Student: The target is Rv1152, a bacterial helix-turn-helix transcriptional regulator. Its site combines helices with neighbouring loops, and the binder is a nanobody.

Target: MELRDWLRVDVKAGKPLFDQLRTQVIDGVRAGALPPGTRLPTVRDLAGQLGVAANTVARAYRELESAAIVETRGRFGTFISRFDPTDAAMAAAAKEYVGVARALGLTKSDAMRYLTHVPDD

Starting binder: EVQLVESGGGLVQPGGSLRLSCAASGGTFSNYVMGWFRQAPGKEREFVAAINWGVGSIAYADSVKGRFTISADNSKNTAYLQMNSLKPEDTAVYYCAKHKYFYGRDWGQGTLVTVSS

Modelled complex:
């Protein structure tokens, strides 16, 4: 499956183009259309295929990499991560959350109690 | 929470057609994205097709491209998989999936498709 066939750019959507690309790549990964280890087109190739500025694609790729959804392997290119980012992201957030609780003199048990008060939506 | 029910499976001869349905109930699909997967006996579950009907994106596995068509009806919260020119290699239990984690998914019971003479 070609990434350009999955992506739908809409300049009238009121959402920045880089964010449209970012969220649609995420949707593709979650839906199974972009398997772990899939090599993405270069920034230049994808920008040409979609008719968008190279900086738009570059920003989307940087944000995906920052979220550990893709991995850059130097001259070999950019790939869909083989590791589910959920565990890493949630572990980092949990560590930061416990750190805040500790700084306030709260125990881990106290921190867990506060989580039960967070609204579902 | 959202529950997915697959239907439309059955026994069909090679070259035949079937239409699978994935109906959502108890909520709405997040972001209008759904994937079809299949699992043949003794094999790992594999991707078949995906649709984001919010923006019109569609993807197919190479093994089914040109033969299968995915679509959706937003008013019924239902996605469809039209399977034409079926081959014995398409024999599998077909699943639609909602995601639970980034790569983790909740699966329904599936619907069996058997392609045999």
């Amino acid at each position: 499956m070609e990434l350009r066939d999955w992506l739908r750019v809409d300049v009238k959507a009121g959402k920045p183009l880089f964010d449209q690309l970012r969220t649609q790549v995420i949707d593709g990964v979650r839906a199974g259309a972009l398997p772990p280890g899939t090599r993405l087109p270069t920034v230049r190739d994808l920008a040409g295929q979609l008719g968008v500025a190279a900086n738009t694609v570059a920003r989307a790729y940087r944000e995906l990499e920052s979220a550990a959804i893709v991995e850059t392997r130097g001259r070999f290119g950019t790939f869909i991560s083989r590791f589910d980012p959920t565990d890493a992201a949630m572990a980092a957030a949990a560590k930061e959350y416990v750190g805040v609780a500790r700084a306030l003199g709260l125990t881990k048990s106290d921190a867990m109690r506060y989580l039960t008060h967070v609204p579902d939506d | 929470e959202v529950q997915l029910v697959e239907s439309g499976g059955g026994l069909v001869q090679p070259g035949g057609s079937l239409r699978l349905s994935c109906a959502a109930s108890g909520g709405t699909f997040s972001n209008y994205v759904m994937g079809w997967f299949r699992q043949a006996p003794g094999k790992e579950r594999e991707f078949v097709a995906a649709i984001n009907w919010g923006v019109g994106s569609i993807a197919y596995a190479d093994s089914v491209k040109g033969r299968f068509t995915i679509s959706a009806d937003n008013s019924k919260n239902t996605a469809y998989l039209q399977m034409n020119s079926l081959k014995p290699e398409d024999t599998a239990v077909y699943y639609c999936a909602k995601h639970k984690y980034f790569y983790g998914r909740d699966w329904g019971q599936g619907t069996l498709v058997t392609v045999s003479s």

How do they meet?

Tutor: All structures and outcomes here are computed, not measured. Numbering is sequential along each chain, with no antibody scheme. The binder's CDR2 gathers around target Trp6 and Arg8, while CDR3 lies against target Val29, Arg30 and the stretch from Ser81 to Thr86. Each variant is compared with the template, the best design so far.

Student: What consequence does A50S have for binding?

Tutor: Predicted binding becomes far weaker. Ala50 in CDR2 rests against target Trp6, and with serine there is no reliable pose. A hydroxyl may be costly to bury against that ring.

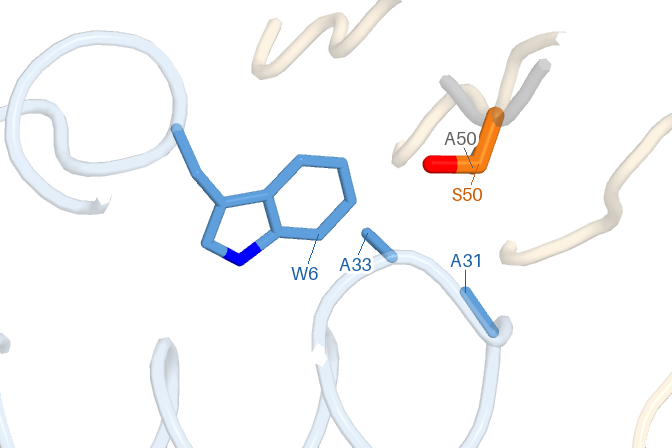
A50S is shown with the old side chain gray, the new one orange, and target Trp6, Ala31 and Ala33 blue. Dashes in these pictures mark polar contacts in a single prediction; a bond that most other predictions lack is treated as absent in the text.

Student: Is the Y32N/I51L variant a tighter or a looser binder?

Tutor: Tighter, by prediction, so it becomes the template. Position 32 in CDR1 has no stable target contact before or after, and position 51 in CDR2 only grazes target Trp6. Binder Val55 gains packing against target Gln24, so the benefit may be indirect, but neither edit can be credited alone.

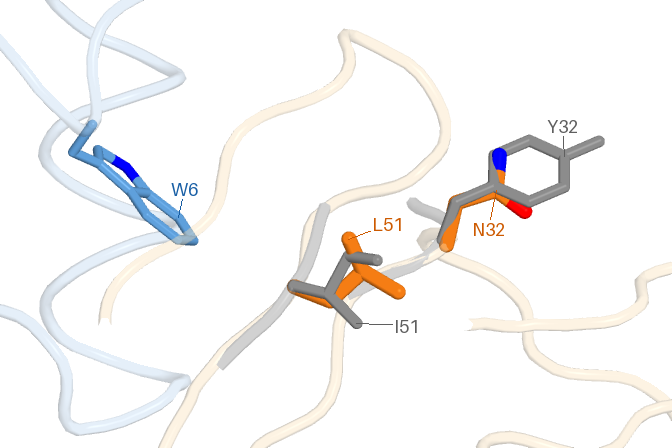
Y32N/I51L is shown with target Trp6.

Student: How does V55Y affect the thermodynamic favourability of binding?

Tutor: It is predicted to go down. Valine and tyrosine at this CDR2 position both lie against target Arg8 and Gln24, so the contacts don't explain the loss.

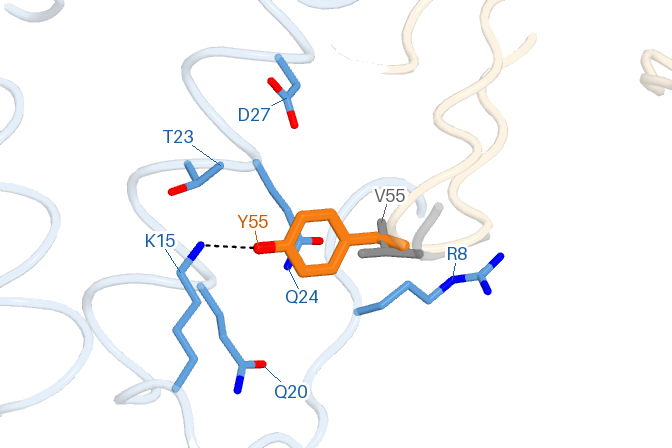
V55Y is shown with target Arg8, Gln20 and Gln24.

Student: Does G35D/N52R leave binding better or worse?

Tutor: Far worse in the prediction, with no dependable pose. Gly35 in CDR1 skims target Ala31, while Asn52 in CDR2 touches target Trp6 and hydrogen-bonds to Asp27. Either larger, charged replacement could crowd the interface, even though arginine might seem to suit an aspartate.

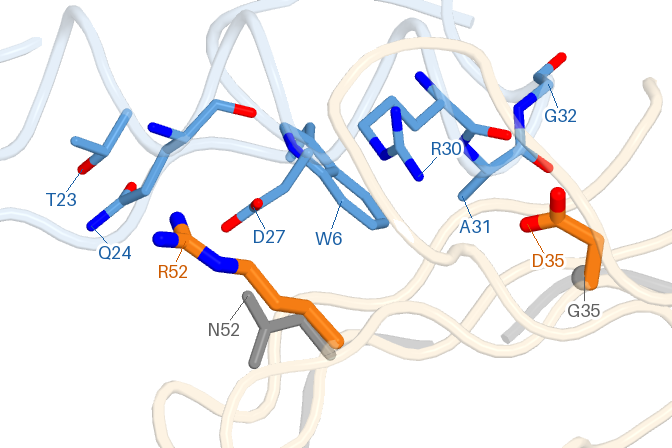
G35D/N52R is overlaid on the template's pose, with target Trp6, Asp27 and Ala31.

Student: What does S57A/Y103W do to binding?

Tutor: Modelled binding weakens. Ala57 in CDR2 touches target Trp6 and Arg8 but lacks serine's hydrogen bond to the Trp6 backbone. Tyr103 in CDR3 sits against target Val29, Pro36, Phe83 and Asp84, with hydrogen bonds to Ser81 and Asp84; tryptophan merely brushes target Asp87. It may be too bulky, though either edit could be responsible.

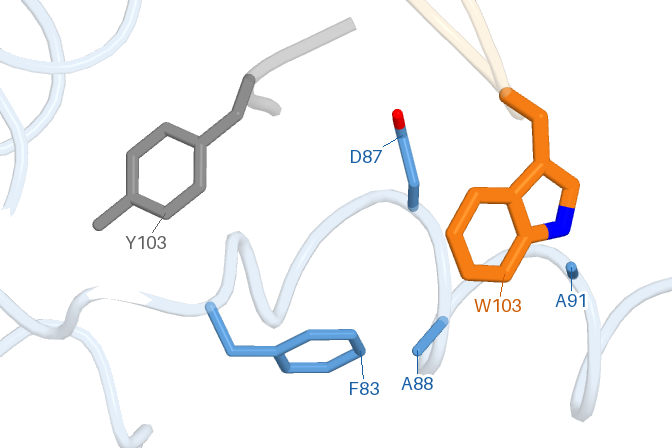
Y103W is shown with target Phe83, Asp87 and Ala88, the old binder overlaid on the new pose.

Student: Is Y101I/Y103F tighter or looser than the template?

Tutor: Looser, as computed. Tyr101 in CDR3 loses its packing on target Thr86, and both new residues only graze target Asp87. Phenylalanine lacks the hydroxyl that bonds to the target's Ser81 backbone, which may help seat the ring, but that effect isn't isolated.

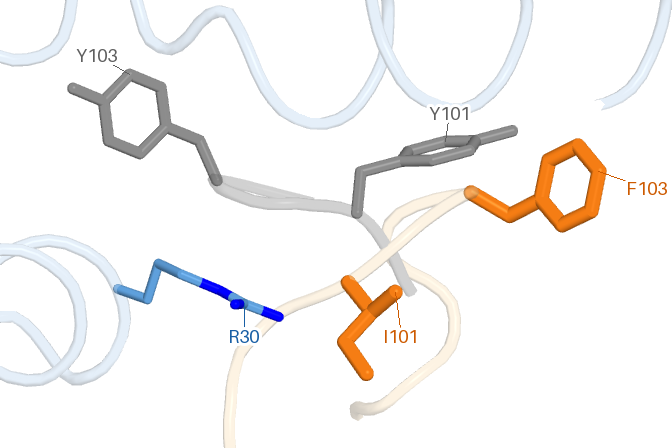
Y101I/Y103F is shown with target Arg30, the old binder overlaid on the new pose.

Student: How does favourability respond to V55Q/I58M?

Tutor: It falls in the prediction. Binder Gln55 keeps target Gln24 but loses Arg8, while position 58 remains marginal to the interface. Binder His99 also loses its hydrogen bond to the target's Arg30 backbone. Compact valine may fit better than flexible glutamine, though I58M could contribute.

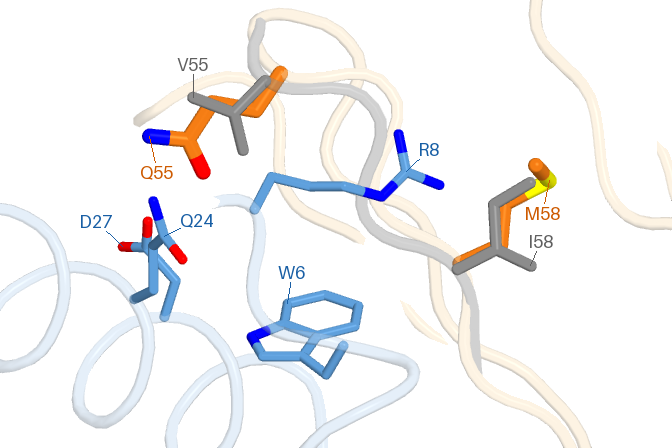
V55Q/I58M is shown with target Trp6, Arg8 and Gln24.

Student: Tell me whether R105Y makes binding better or worse.

Tutor: Worse, by prediction. Arg105 in CDR3 hydrogen-bonds to the backbone of target Val29 and Arg30; tyrosine bonds to that of Arg30 and Gly32. A positive charge probably suits the exposed carbonyls near this helix end better than a neutral hydroxyl does.

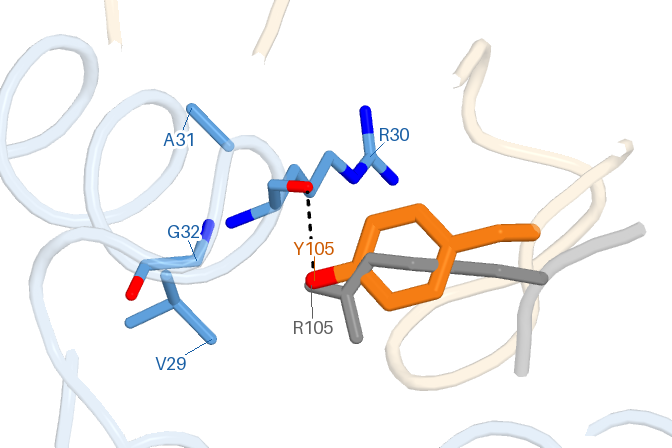
R105Y is shown with target Val29, Arg30 and Gly32.

Student: What consequence does L51V/H99W have?

Tutor: Predicted binding becomes much weaker, and no trustworthy pose emerges. Binder Leu51 hardly reaches target Trp6, whereas His99 in CDR3 contacts target Arg30 and Ala31 and bonds to the Arg30 backbone. Either a changed CDR2 shape or the larger ring could be at fault.

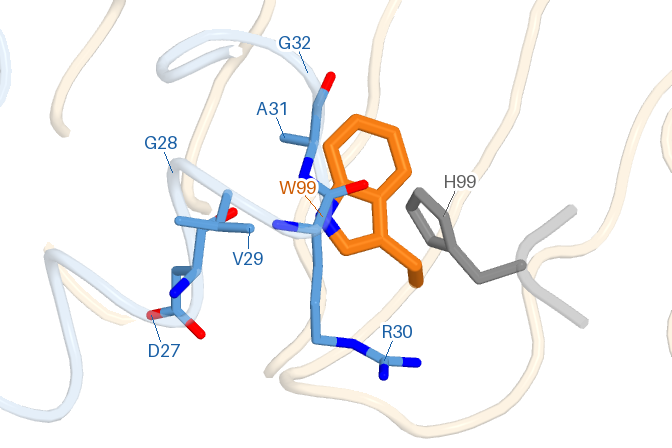
H99W is overlaid on the template's pose, with target Asp27, Arg30 and Ala31.

Student: Is the Y101G variant tighter or looser?

Tutor: It is predicted to be tighter and becomes the template. Tyrosine's packing on target Thr86 gives way to a hydrogen bond from the glycine backbone to target Arg30, although binder Phe102 loses its backbone bond to Thr86. Glycine's flexibility may let CDR3 settle against the helix.

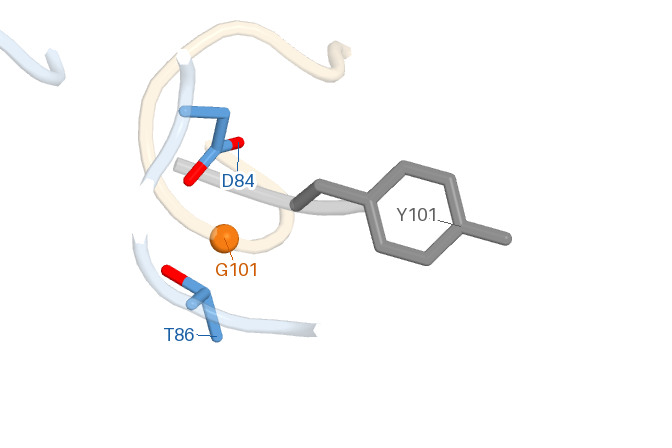
Y101G is shown with target Asp84 and Thr86.

Student: How is favourability affected by A59Y/G101D?

Tutor: It drops sharply in the prediction, leaving no reliable pose. Ala59 in CDR2 nestles against target Met1 and Trp6, where tyrosine may not fit. Aspartate could also restrict the backbone shape that lets binder Gly101 bond to target Arg30. The two effects can't be separated.

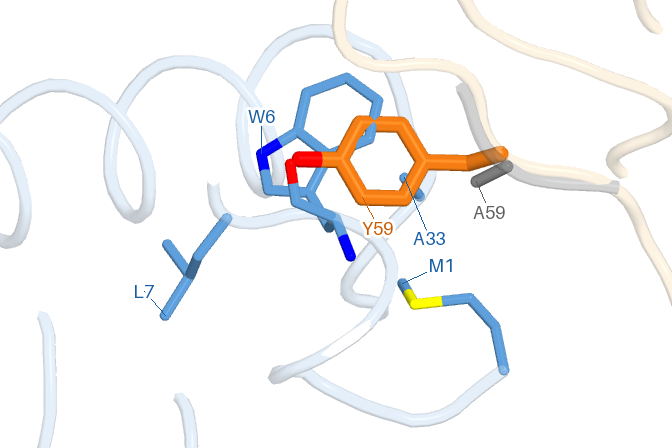
A59Y is overlaid on the template's pose, with target Met1, Trp6 and Ala33.

Student: Does M34V/H99W bind better or worse?

Tutor: Better, as modelled, and both edits join the template. Position 34 in CDR1 still only skims target Ala31, and tryptophan, like histidine, lies against target Arg30. A broader ring may cover arginine better, but the contacts don't establish that. H99W also appears in the unfavourable L51V/H99W variant, so its partner edit or the surrounding sequence seems to matter.

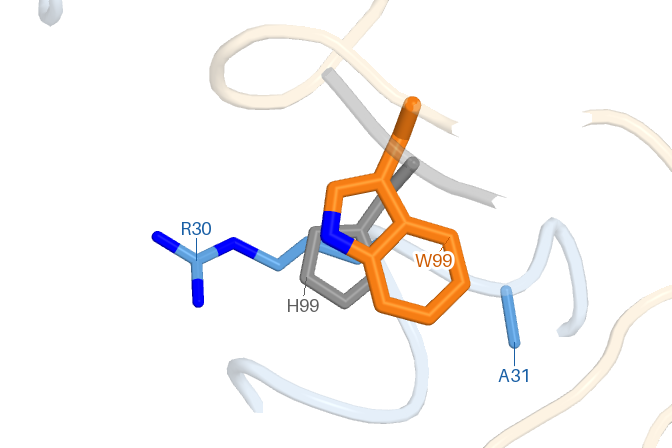
H99W is shown with target Arg30 and Ala31.

Student: What happens to binding with V55Y/R105Y?

Tutor: It is expected to become far weaker. Binder Tyr55 adds a hydrogen bond to target Gln20, and Tyr105 adds packing on target Arg30. But the pose shifts, and the bonds from binder Asn52 to target Asp27 and binder Gly56 to target Arg8 disappear. Each edit is unfavourable alone on an earlier template, and the new contacts don't rescue the pair.

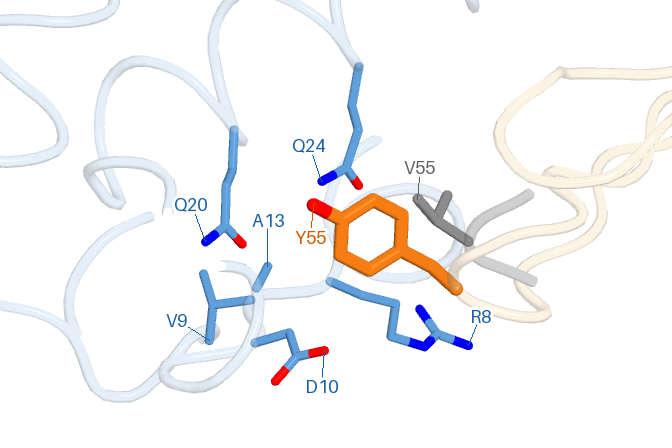
V55Y is shown with target Arg8, Gln20 and Gln24.

Student: Is V55Y/F102L tighter or looser?

Tutor: Neither; predicted affinity roughly matches the template, which stays. In CDR3, Leu102 keeps phenylalanine's contacts with target Val29, Ile69, Asp84 and Pro85, losing Ile26 and Arg30. Binder Tyr55 adds packing on target Gln20. Leucine seems to cover enough of the hydrophobic patch, and the cost of V55Y appears to depend on context.

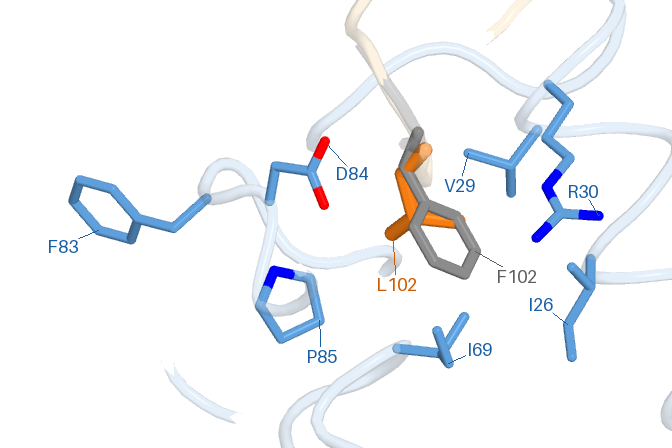
F102L is shown with target Ile26, Val29, Ile69 and Pro85.

Student: What does G56S/F102G do to favourability?

Tutor: Computed favourability falls steeply. Binder Gly102 has no side chain to cover target Ile26, Val29, Ile69 and Pro85, leaving just a backbone bond to target Thr86. Ser56 in CDR2 loses glycine's backbone bond to target Arg8. Uncovering the hydrophobic patch is a plausible cause, though both edits may hurt.

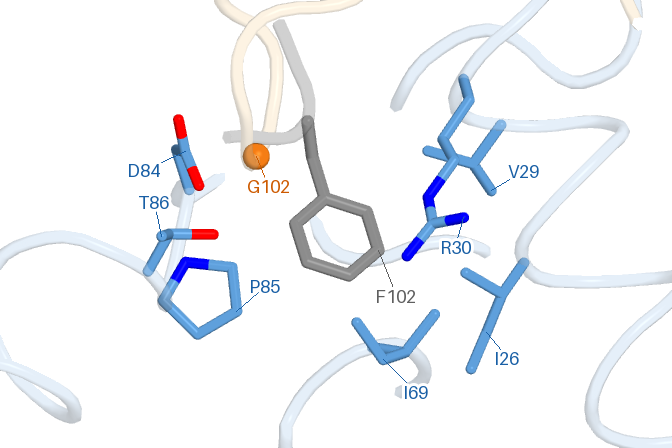
F102G is shown with target Val29, Ile69, Pro85 and Thr86.

Student: Does S57T/Y103D leave binding better or worse?

Tutor: Worse, by prediction. Binder Thr57 preserves the hydrogen bond to the target's Trp6 backbone. Asp103 gives up tyrosine's contacts with target Val29, Pro36, Ser81, Phe83 and Asp84 for a backbone bond to Arg30, and the pose moves. A short, charged side chain probably suits that largely nonpolar surface poorly, although S57T may contribute.

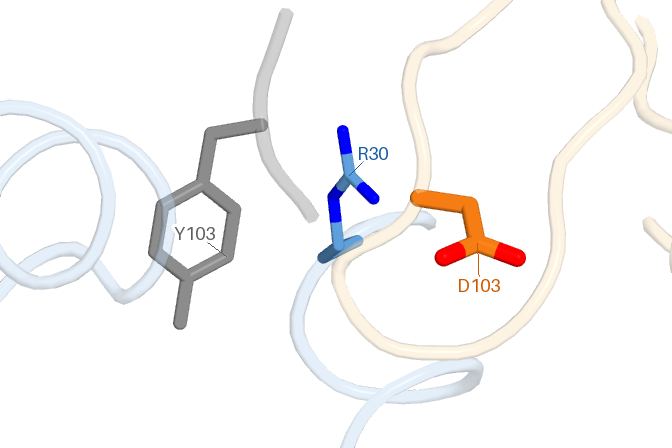
Y103D is shown with target Arg30, the old binder overlaid on the new pose.

Student: What consequence does S57N/F102L have?

Tutor: Essentially none for predicted binding, so the template stays. Binder Asn57 keeps the bond to the target's Trp6 backbone and adds one to Gln24, while Leu102 again covers target Val29 and Ile69. Binder Val55 and Gly56 lose their contacts with target Arg8, so gains and losses may cancel.

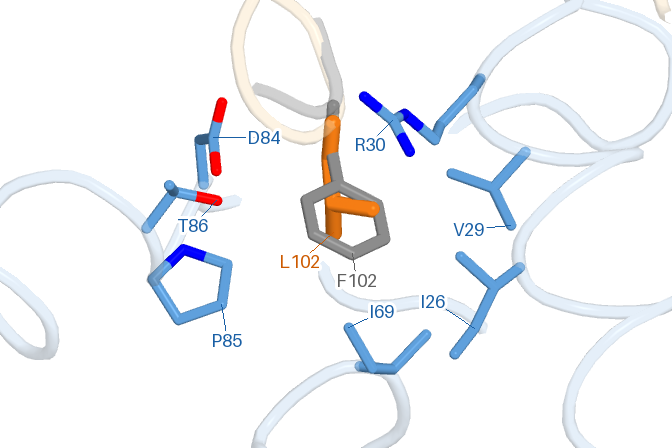
F102L is shown with target Val29, Arg30, Ile69 and Pro85.

Student: Is F102L/G104N a tighter or a looser binder?

Tutor: Neither; modelled affinity is about level, and the edits aren't kept. In CDR3, Asn104 makes a backbone hydrogen bond to target Asp84, which glycine only grazes, and Leu102 adds one to target Thr86. Binder Asn52 loses its bond to target Asp27, perhaps offsetting them.

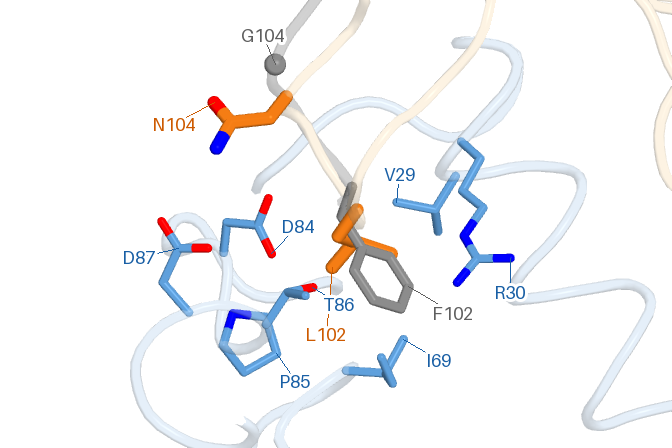
F102L/G104N is shown with target Val29, Ile69, Asp84 and Thr86.

Student: How is favourability affected by F102L alone?

Tutor: It is about unchanged in the prediction, and the template stands. Leucine loses target Ile26 and Arg30 but retains Val29, Ile69, Asp84 and Pro85, adding a backbone bond to Thr86. This position apparently doesn't require an aromatic ring.

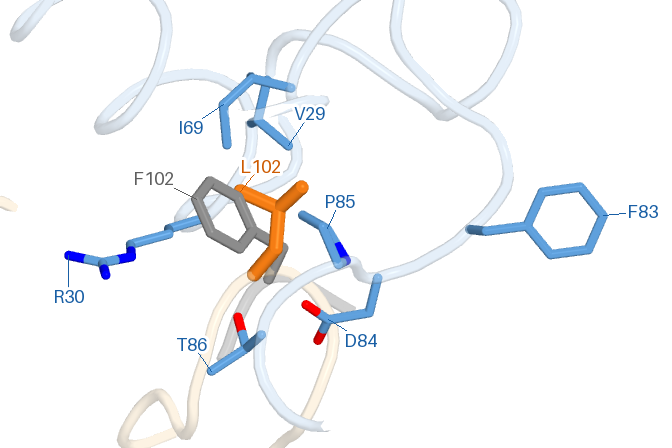
F102L is shown with target Val29, Ile69, Asp84 and Pro85.

Student: Which design is best overall?

Tutor: The one carrying Y32N/M34V/I51L/H99W/Y101G. It is predicted to bind far better than the start, with moderate confidence in its interface.

Final binder: EVQLVESGGGLVQPGGSLRLSCAASGGTFSNNVVGWFRQAPGKEREFVAALNWGVGSIAYADSVKGRFTISADNSKNTAYLQMNSLKPEDTAVYYCAKWKGFYGRDWGQGTLVTVSS

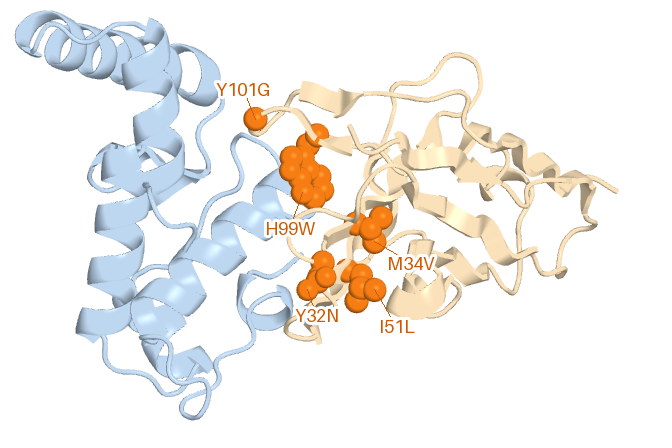
The final complex has the target pale blue, the binder pale orange, and side chains that differ from the start as orange spheres.

Student: So what does this target want from a binder?

Tutor: In CDR3, the predictions favor phenylalanine or leucine at 102 against target Val29, Ile69 and Pro85, and tyrosine at 103, with its ring against target Pro36 and Phe83 and its hydroxyl at the Ser81 backbone. Around target Arg30, they favor flexible Gly101, positively charged Arg105, and Trp99 when accompanied by Val34.

In CDR2, they favor small Ala50 and Ala59 against target Trp6, hydrogen-bonding side chains at 52 and 57, and compact Val55 and Gly56 beside target Arg8. Binder Asn32 and Leu51 help as a pair despite little direct contact.

They argue against serine at 50 and tyrosine at 105. On the less certain evidence of paired edits, they also discourage bulk or charge at 35, 52 and 59, removing the side chain at 102, and replacing Tyr103, even with another aromatic residue.